# Shaping a minibinder against a DUF1036 domain

The surface this binder covers is built mostly from β-strands, with loops at their margins, and mixes aromatic and aliphatic side chains with polar and acidic ones. It belongs to a DUF1036 domain-containing protein from an Actinomycetes bacterium. The binder is a helical miniprotein of 93 residues.

Target sequence: MGLYFKNATVSPIWVIYGYESPGCEGGVDWAKKGWYQIMPASTVKVWSGWAGGDCWMYYAEDDFGHVWAGPYNTFVPWSNFDWCWNTASTSGKNIGMKIFCLDWDTMDHTKILTL

Starting binder: SKEIEKLMNKLKNEDLSNEEMMDLMYEIPDQFMKEEMKKVAAVGPYTMVEISKSGINYSPKDKALVLKIQKQLMNLPAKIIKIVKKKMKKKKQ

Predicted starting complex, target first:
Amino acid sequence: MGLYFKNATVSPIWVIYGYESPGCEGGVDWAKKGWYQIMPASTVKVWSGWAGGDCWMYYAEDDFGHVWAGPYNTFVPWSNFDWCWNTASTSGKNIGMKIFCLDWDTMDHTKILTL
Amino acid sequence: SKEIEKLMNKLKNEDLSNEEMMDLMYEIPDQFMKEEMKKVAAVGPYTMVEISKSGINYSPKDKALVLKIQKQLMNLPAKIIKIVKKKMKKKKQ
């Protein structure tokens, strides 16, 4: 079981993801966590439970200007974090996350990052 | 806005395929950003380029508007995802 990210590129990728967190501060019931470094051809597990029946958000970047971004905007720090969605600080940047939703019968899922 | 209300009502009320739902999940926040960016750009005489270069201080009215926009942006995922999860449950039943 779990949610995984696989780096199918030739450079390291840094990933953050968003997950449902009922009762999180700020009244949004969502949280965000990162940064996960994924070396080329490697896979990292970010969530250990049943992946289906929910939606997941993510953002990723490499050192060569490639980004995996979408329209779900939030603030993220430069350091590692596990924050409620509405949490912000003075040290970081605004990014936009992509979203995907998994059917309830999906026990695990690997999001493959390609160029 | 009237266009965002149309899109949200379509998401809520119409019988949509999974692909159509995913398209709306991207279209709604894109439309929101497009409309809100117009409001900020239209309020001041300065361009986005000037804002990024100089760290221009917003007037009290513009600060209030920017904060309102940020709060709405942060709440939008929850609204959209709540609707989508509800529809996903109906399709399974």
């Amino acid at each position: 079981m779990g949610l995984y990210f696989k780096n199918a590129t030739v450079s390291p990728i840094w990933v953050i993801y968003g997950y449902e967190s009922p009762g999180c501060e700020g009244g949004v019931d969502w949280a965000k966590k990162g940064w996960y470094q994924i070396m080329p051809a490697s896979t990292v597990k970010v969530w250990s439970g049943w992946a289906g029946g929910d939606c997941w958000m993510y953002y990723a970047e490499d050192d060569f200007g490639h980004v995996w971004a979408g329209p779900y905007n939030t603030f993220v720090p430069w350091s590692n974090f596990d924050w409620c969605w509405n949490t912000a600080s003075t040290s970081g940047k605004n990014i936009g996350m992509k979203i995907f939703c998994l059917d309830w019968d999906t026990m695990d899922h690997t999001k493959i990052l390609t160029l | 806005s009237k266009e965002i209300e149309k899109l949200m009502n379509k998401l809520k009320n119409e019988d949509l395929s999974n692909e159509e739902m995913m398209d709306l999940m991207y279209e709604i926040p894109d439309q929101f950003m497009k409309e809100e960016m117009k409001k900020v750009a239209a309020v001041g005489p300065y361009t986005m380029v000037e804002i990024s270069k100089s760290g221009i201080n917003y007037s009290p009215k513009d600060k209030a508007l920017v904060l309102k926009i940020q709060k709405q942006l942060m709440n939008l995922p929850a609204k959209i995802i709540k609707i989508v999860k509800k529809k996903m449950k109906k399709k399974k039943q």

All the structures and outcomes here are predictions from a model, and none has been checked at the bench. Each step mutates the parent sequence, meaning the best design so far, and is judged against it.

## Helix 2 and the end of helix 4

Step 1 makes D30→H in helix 2, where the binder's aspartate only grazes target P71. The modelled interface deteriorates. The histidine settles against P71 and binder M48 reaches target N73, but binder K89 loses target W104. These shifts do not clearly explain the decline, and D30 stays.

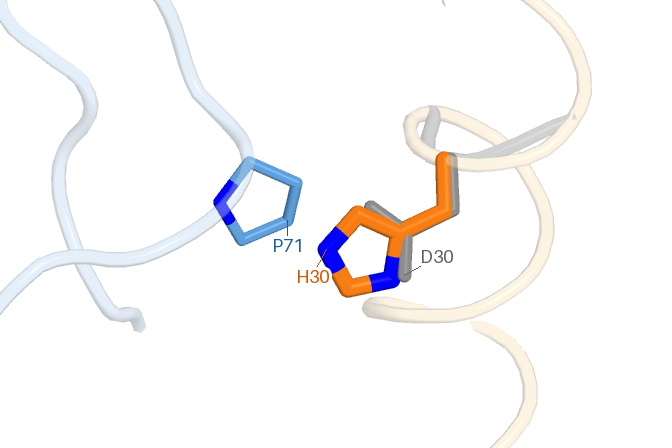
D30→H beside target P71, with the old side chain in gray, the new one in orange and target residues in blue. Here and below, any dashes link polar atoms that lie close in one sampled model; the text counts only contacts that most of the models share.

Step 2, K92→A, shortens a lysine at the end of helix 4 that lies against target W104. The modelled interface is essentially unchanged, so the parent sequence stands. Alanine still touches W104, although binder K89 no longer does. A long, charged side chain appears dispensable here.

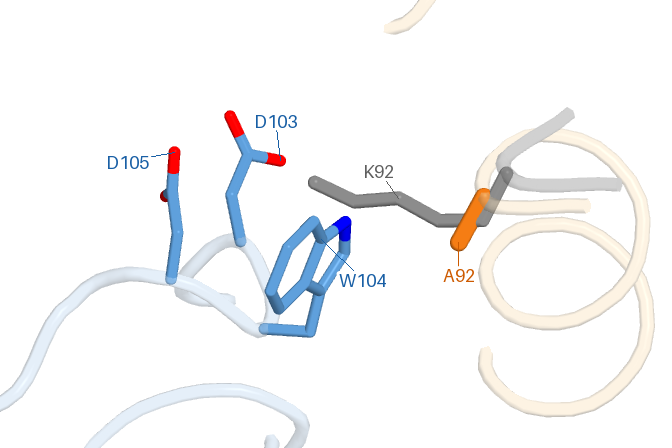
K92→A with target D103, W104 and D105.

In step 3, Y26→F removes the hydroxyl from a binder tyrosine that rests on target P71 and I99 and hydrogen-bonds to the I99 backbone. The modelled interface deteriorates, and the mutation is dropped. The model cannot place this variant with confidence. Phenylalanine keeps the ring but cannot make that hydrogen bond, which may matter in this parent sequence.

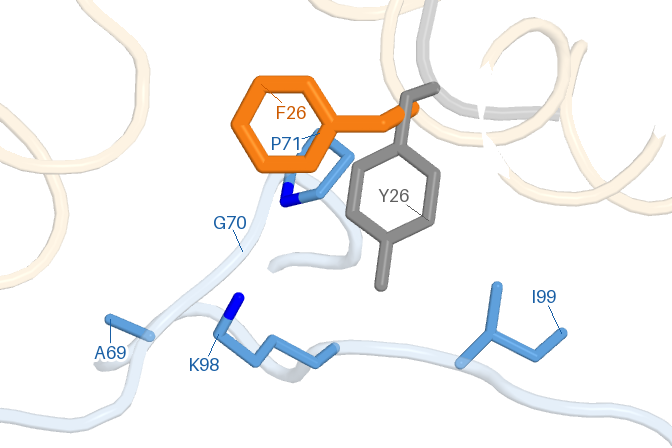
Y26→F near target P71, K98 and I99.

Step 4 is P29→G, at a helix 2 proline that sits against target P71 and Y72. Here the modelled interface improves greatly, and the variant becomes the parent sequence. G29 forms a backbone hydrogen bond with Y72. Binder M33 gains target N73, binder M22 moves from target I99 to C101, and binder P77 loses target W85. Glycine has the backbone NH that proline lacks and takes up almost no room, so it probably lets the helix approach Y72 more closely.

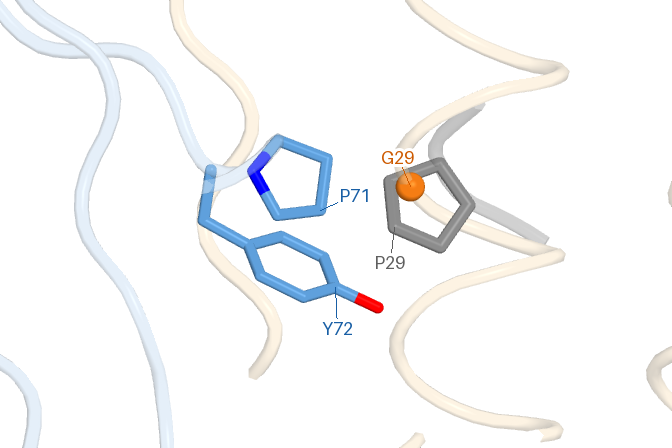
P29→G beside target P71 and Y72.

## Helix 4 and the acidic residues

Step 5 combines L67→S and K85→E in helix 4. Binder L67 brushes target A88, while K85 forms salt bridges with target E20 and D54 and lies along D54 and C55. The modelled interface deteriorates sharply, and neither mutation is kept. No reliable pose emerges. A glutamate facing acidic residues should be repelled, which makes K85→E the likelier cause, but the pair cannot be separated.

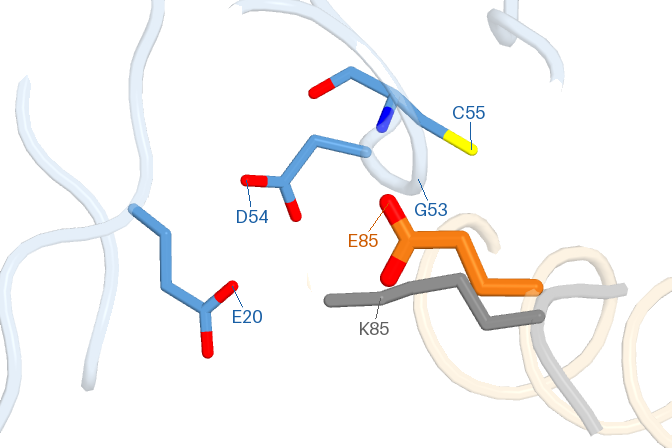
K85→E, laid onto the earlier design's pose, with target E20, D54 and C55.

Step 6 makes L73→N, replacing a binder leucine in light contact with the target's N73. The result is a large deterioration of the modelled interface, so leucine stays. The new asparagine finds no lasting partner on the target. So faint an original contact hardly explains the loss. Leucine may also support the binder's fold, since it suits helices and buried sites better than asparagine does.

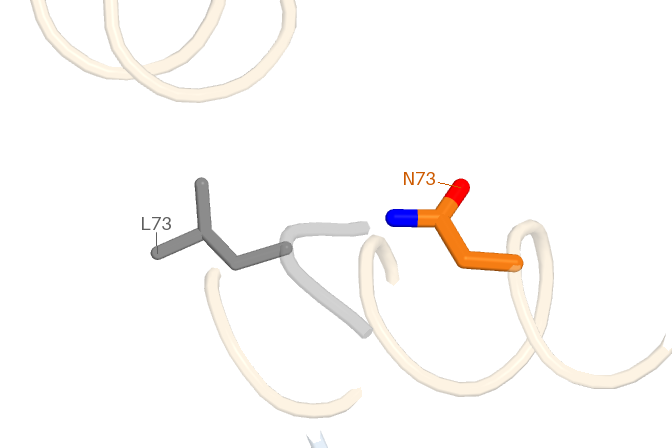
L73→N, with the old binder laid onto the new pose and no target residue near enough to draw.

Step 7, N18→Q, lengthens a helix 2 side chain that hydrogen-bonds to target D103. The modelled interface deteriorates severely, and N18 is retained. The variant has no dependable placement on the target. Both residues carry an amide, so reach may be the issue: even one extra methylene can spoil hydrogen-bond geometry.

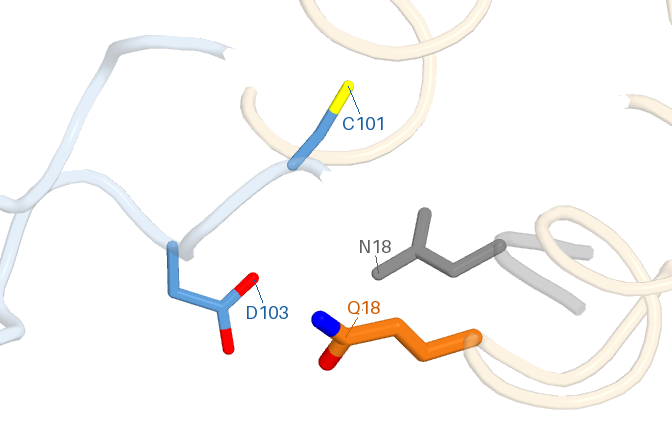
N18→Q with target C101 and D103.

## Helices 3 and 4 along the strands

Step 8 trims helix 3 with M48→A, where the binder's methionine just reaches target N73. The modelled interface improves, and A48 joins the parent sequence. The alanine makes no steady contact in this model, but binder K71 now hydrogen-bonds to the backbone of target G26 and lies against N86. The benefit seems indirect, perhaps because less bulk lets the helices seat differently.

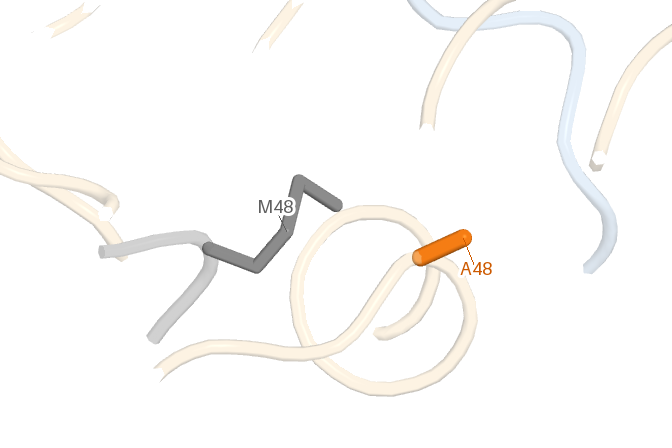
M48→A, with the old binder laid onto the new pose and no target residue close enough to show.

Step 9 pairs K63→Q with I80→M in helix 4. Binder K63 has no consistent target partner, and I80 skims target Y72. Together they improve the modelled interface, and both are carried forward. Q63 hydrogen-bonds to target N94 and M80 lies more fully against Y72, while binder I81 loses target I99 and binder K92 loses a salt bridge to D103. Amides pair well with each other, and flexible methionine fits well against aromatic rings, so either mutation or both could be responsible.

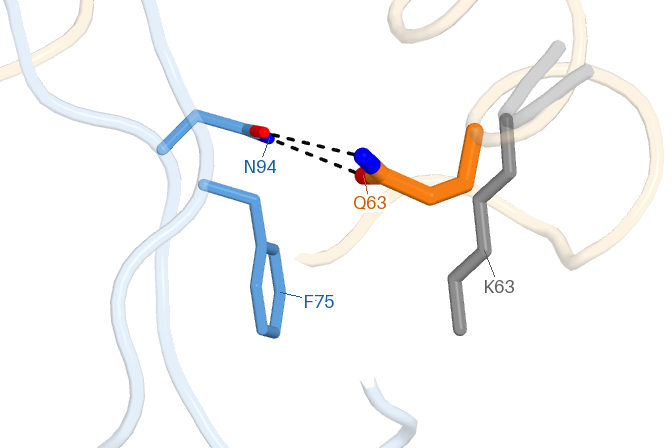
K63→Q with target F75 and N94.

Step 10 tries K53→R at a helix 3 lysine leaning on target V67. The modelled interface holds level, and the parent sequence is kept. Arginine leans on V67 too, probably through the hydrocarbon stem that both side chains share.

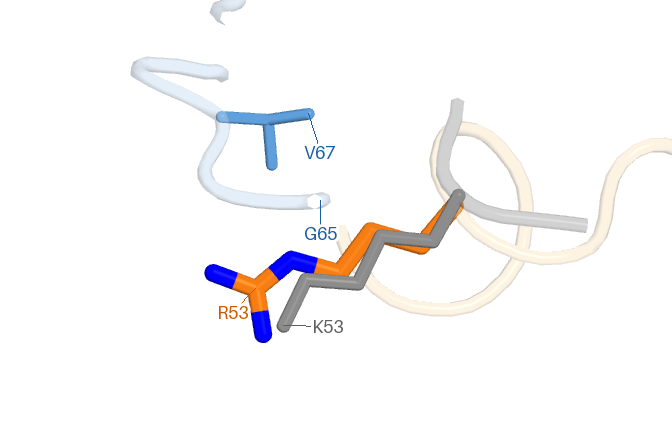
K53→R near target G65 and V67.

In step 11, I81→M changes a helix 4 isoleucine nestled against target E20, W30 and C55. The modelled interface deteriorates markedly, and the mutation is discarded. The binder adopts a different pose, in which M81 touches target G53 and C55 and has left E20 and W30. Both side chains are hydrophobic, so the compact, branched shape of isoleucine is likely what suits this site.

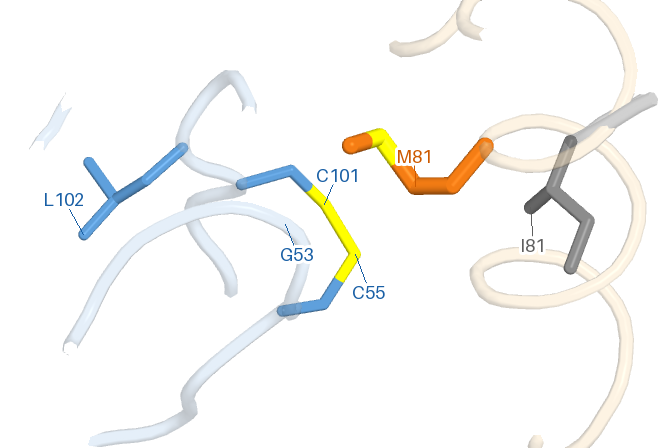
I81→M, with the old binder laid onto the new pose, near target G53, C55 and C101.

Step 12 brings K53→H and Q70→M together. Binder K53 touches target V67, while Q70, in helix 4, hydrogen-bonds to target N73 and N94 and lies against N73 and T74. A steep deterioration of the modelled interface follows, and both are rejected. The model settles on no trustworthy pose. Methionine cannot replace the amide's hydrogen bonds, a plausible cause, though the histidine may contribute.

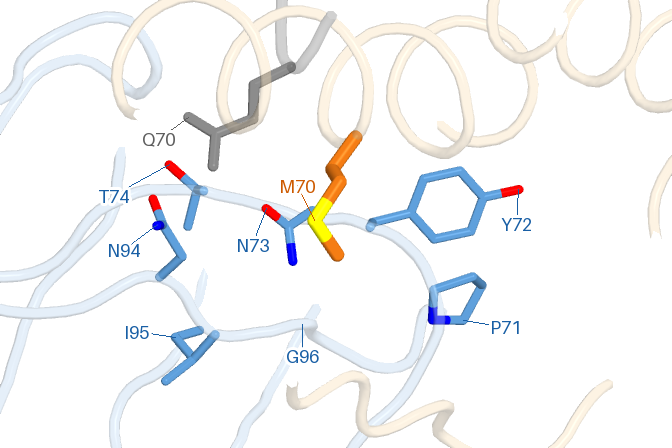
Q70→M, laid onto the earlier design's pose, with target N73, T74 and N94.

## Around target P71, N73 and W104

Step 13 returns to the binder aspartate at the fringe of target P71, this time with D30→E. The modelled interface neither improves nor deteriorates appreciably, and D30 stays. Glutamate reaches P71 more fully, and binder A48 picks up target G70. As with histidine in step 1, more contact with P71 brings no benefit.

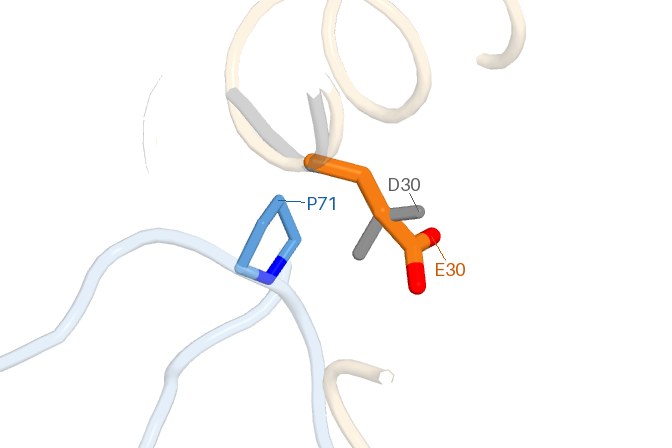
D30→E beside target P71.

Step 14 makes Q70→W alone, at the binder glutamine that links target N73 and N94. The modelled interface deteriorates heavily, so glutamine remains. The variant cannot be positioned with any certainty. Tryptophan is bulky and, like the methionine of step 12, lacks an amide, which suggests that this site needs glutamine's polar bonding.

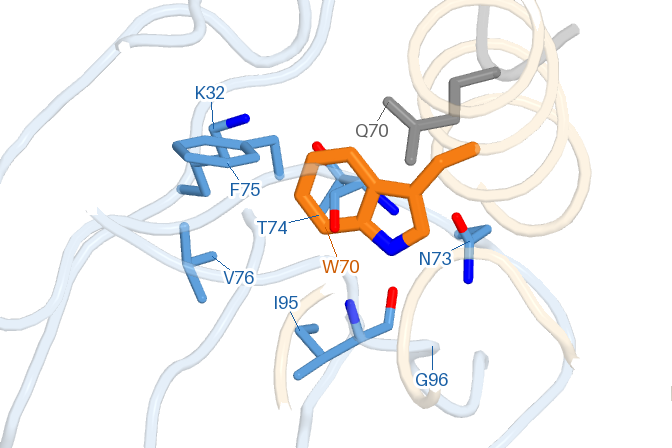
Q70→W, laid onto the earlier design's pose, with target N73, T74 and F75.

Step 15 is Y26→M. In the current parent sequence, this tyrosine lies against target G70, P71 and K98, without its earlier hydrogen bond to I99. The modelled interface stays much the same, and Y26 is kept. Methionine preserves the contacts with P71 and K98. Nonpolar contact now seems sufficient, which may explain why losing the hydroxyl is tolerated here but was costly in step 3.

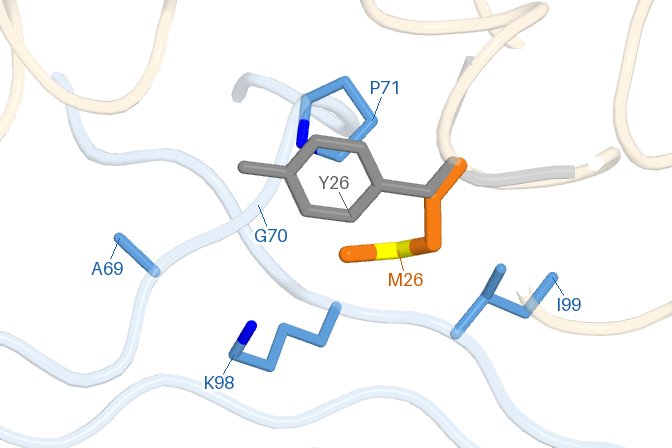
Y26→M near target G70, P71 and K98.

Step 16, K92→R, alters a binder lysine that now touches target D103 and W104 and forms a salt bridge with D105. There is no real change in the modelled interface, and the parent sequence stands. Arginine holds no stable contact with the target. Together with step 2, this suggests that position 92 contributes little, despite its salt bridge.

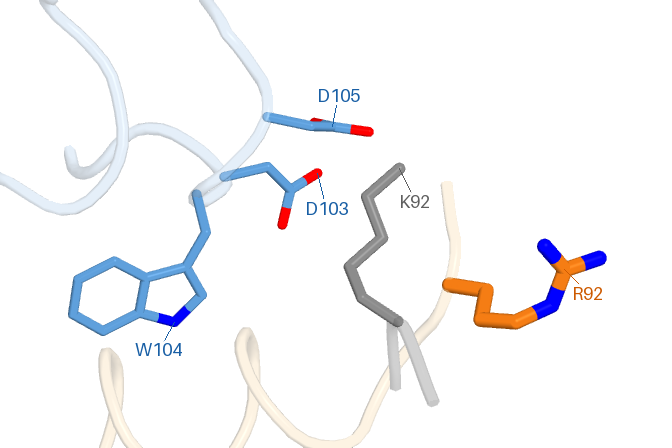
K92→R with target D103, W104 and D105.

## The resulting complex

The best design is the one from step 9, carrying P29→G, M48→A, K63→Q and I80→M. Its modelled interface is greatly improved over the start and is predicted with confidence.

Final binder: SKEIEKLMNKLKNEDLSNEEMMDLMYEIGDQFMKEEMKKVAAVGPYTAVEISKSGINYSPKDQALVLKIQKQLMNLPAKMIKIVKKKMKKKKQ

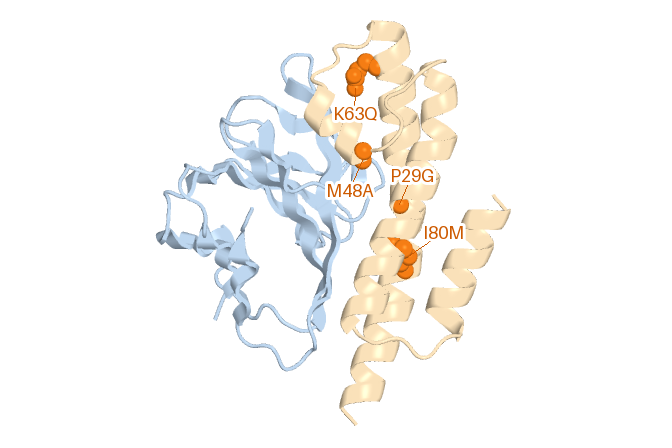
The whole final complex, with the target in pale blue, the binder in pale orange and side chains that differ from the start as orange spheres.

## What this target wants from a binder

The predictions favor close backbone contact with target Y72, made by binder M25 and a glycine at position 29, along with a small side chain at position 48. Nonpolar binder residues cover much of the surface: L73, P77 and M80 meet Y72, M74 and the branched I81 meet W30, and M22, M25, V84 and M88 gather around C101. Of these, L73 and I81 prove sensitive to mutation, while several others are never varied.

The favored polar partners are binder N18 for target D103, Q70 for target N73 and N94, and probably K85 for target E20 and D54. Binder Q63 also reaches N94, although its benefit is seen only together with M80.

The models argue against proline at binder position 29, glutamine at 18, asparagine at 73, methionine at 81, a large nonpolar residue at 70 and, less certainly, an acid at 85. Position 92 is permissive, and 53 accepts lysine or arginine. Position 30 tolerates either acid, but histidine fares worse in the starting design, and tolerance at 26 appears to depend on the surrounding pose.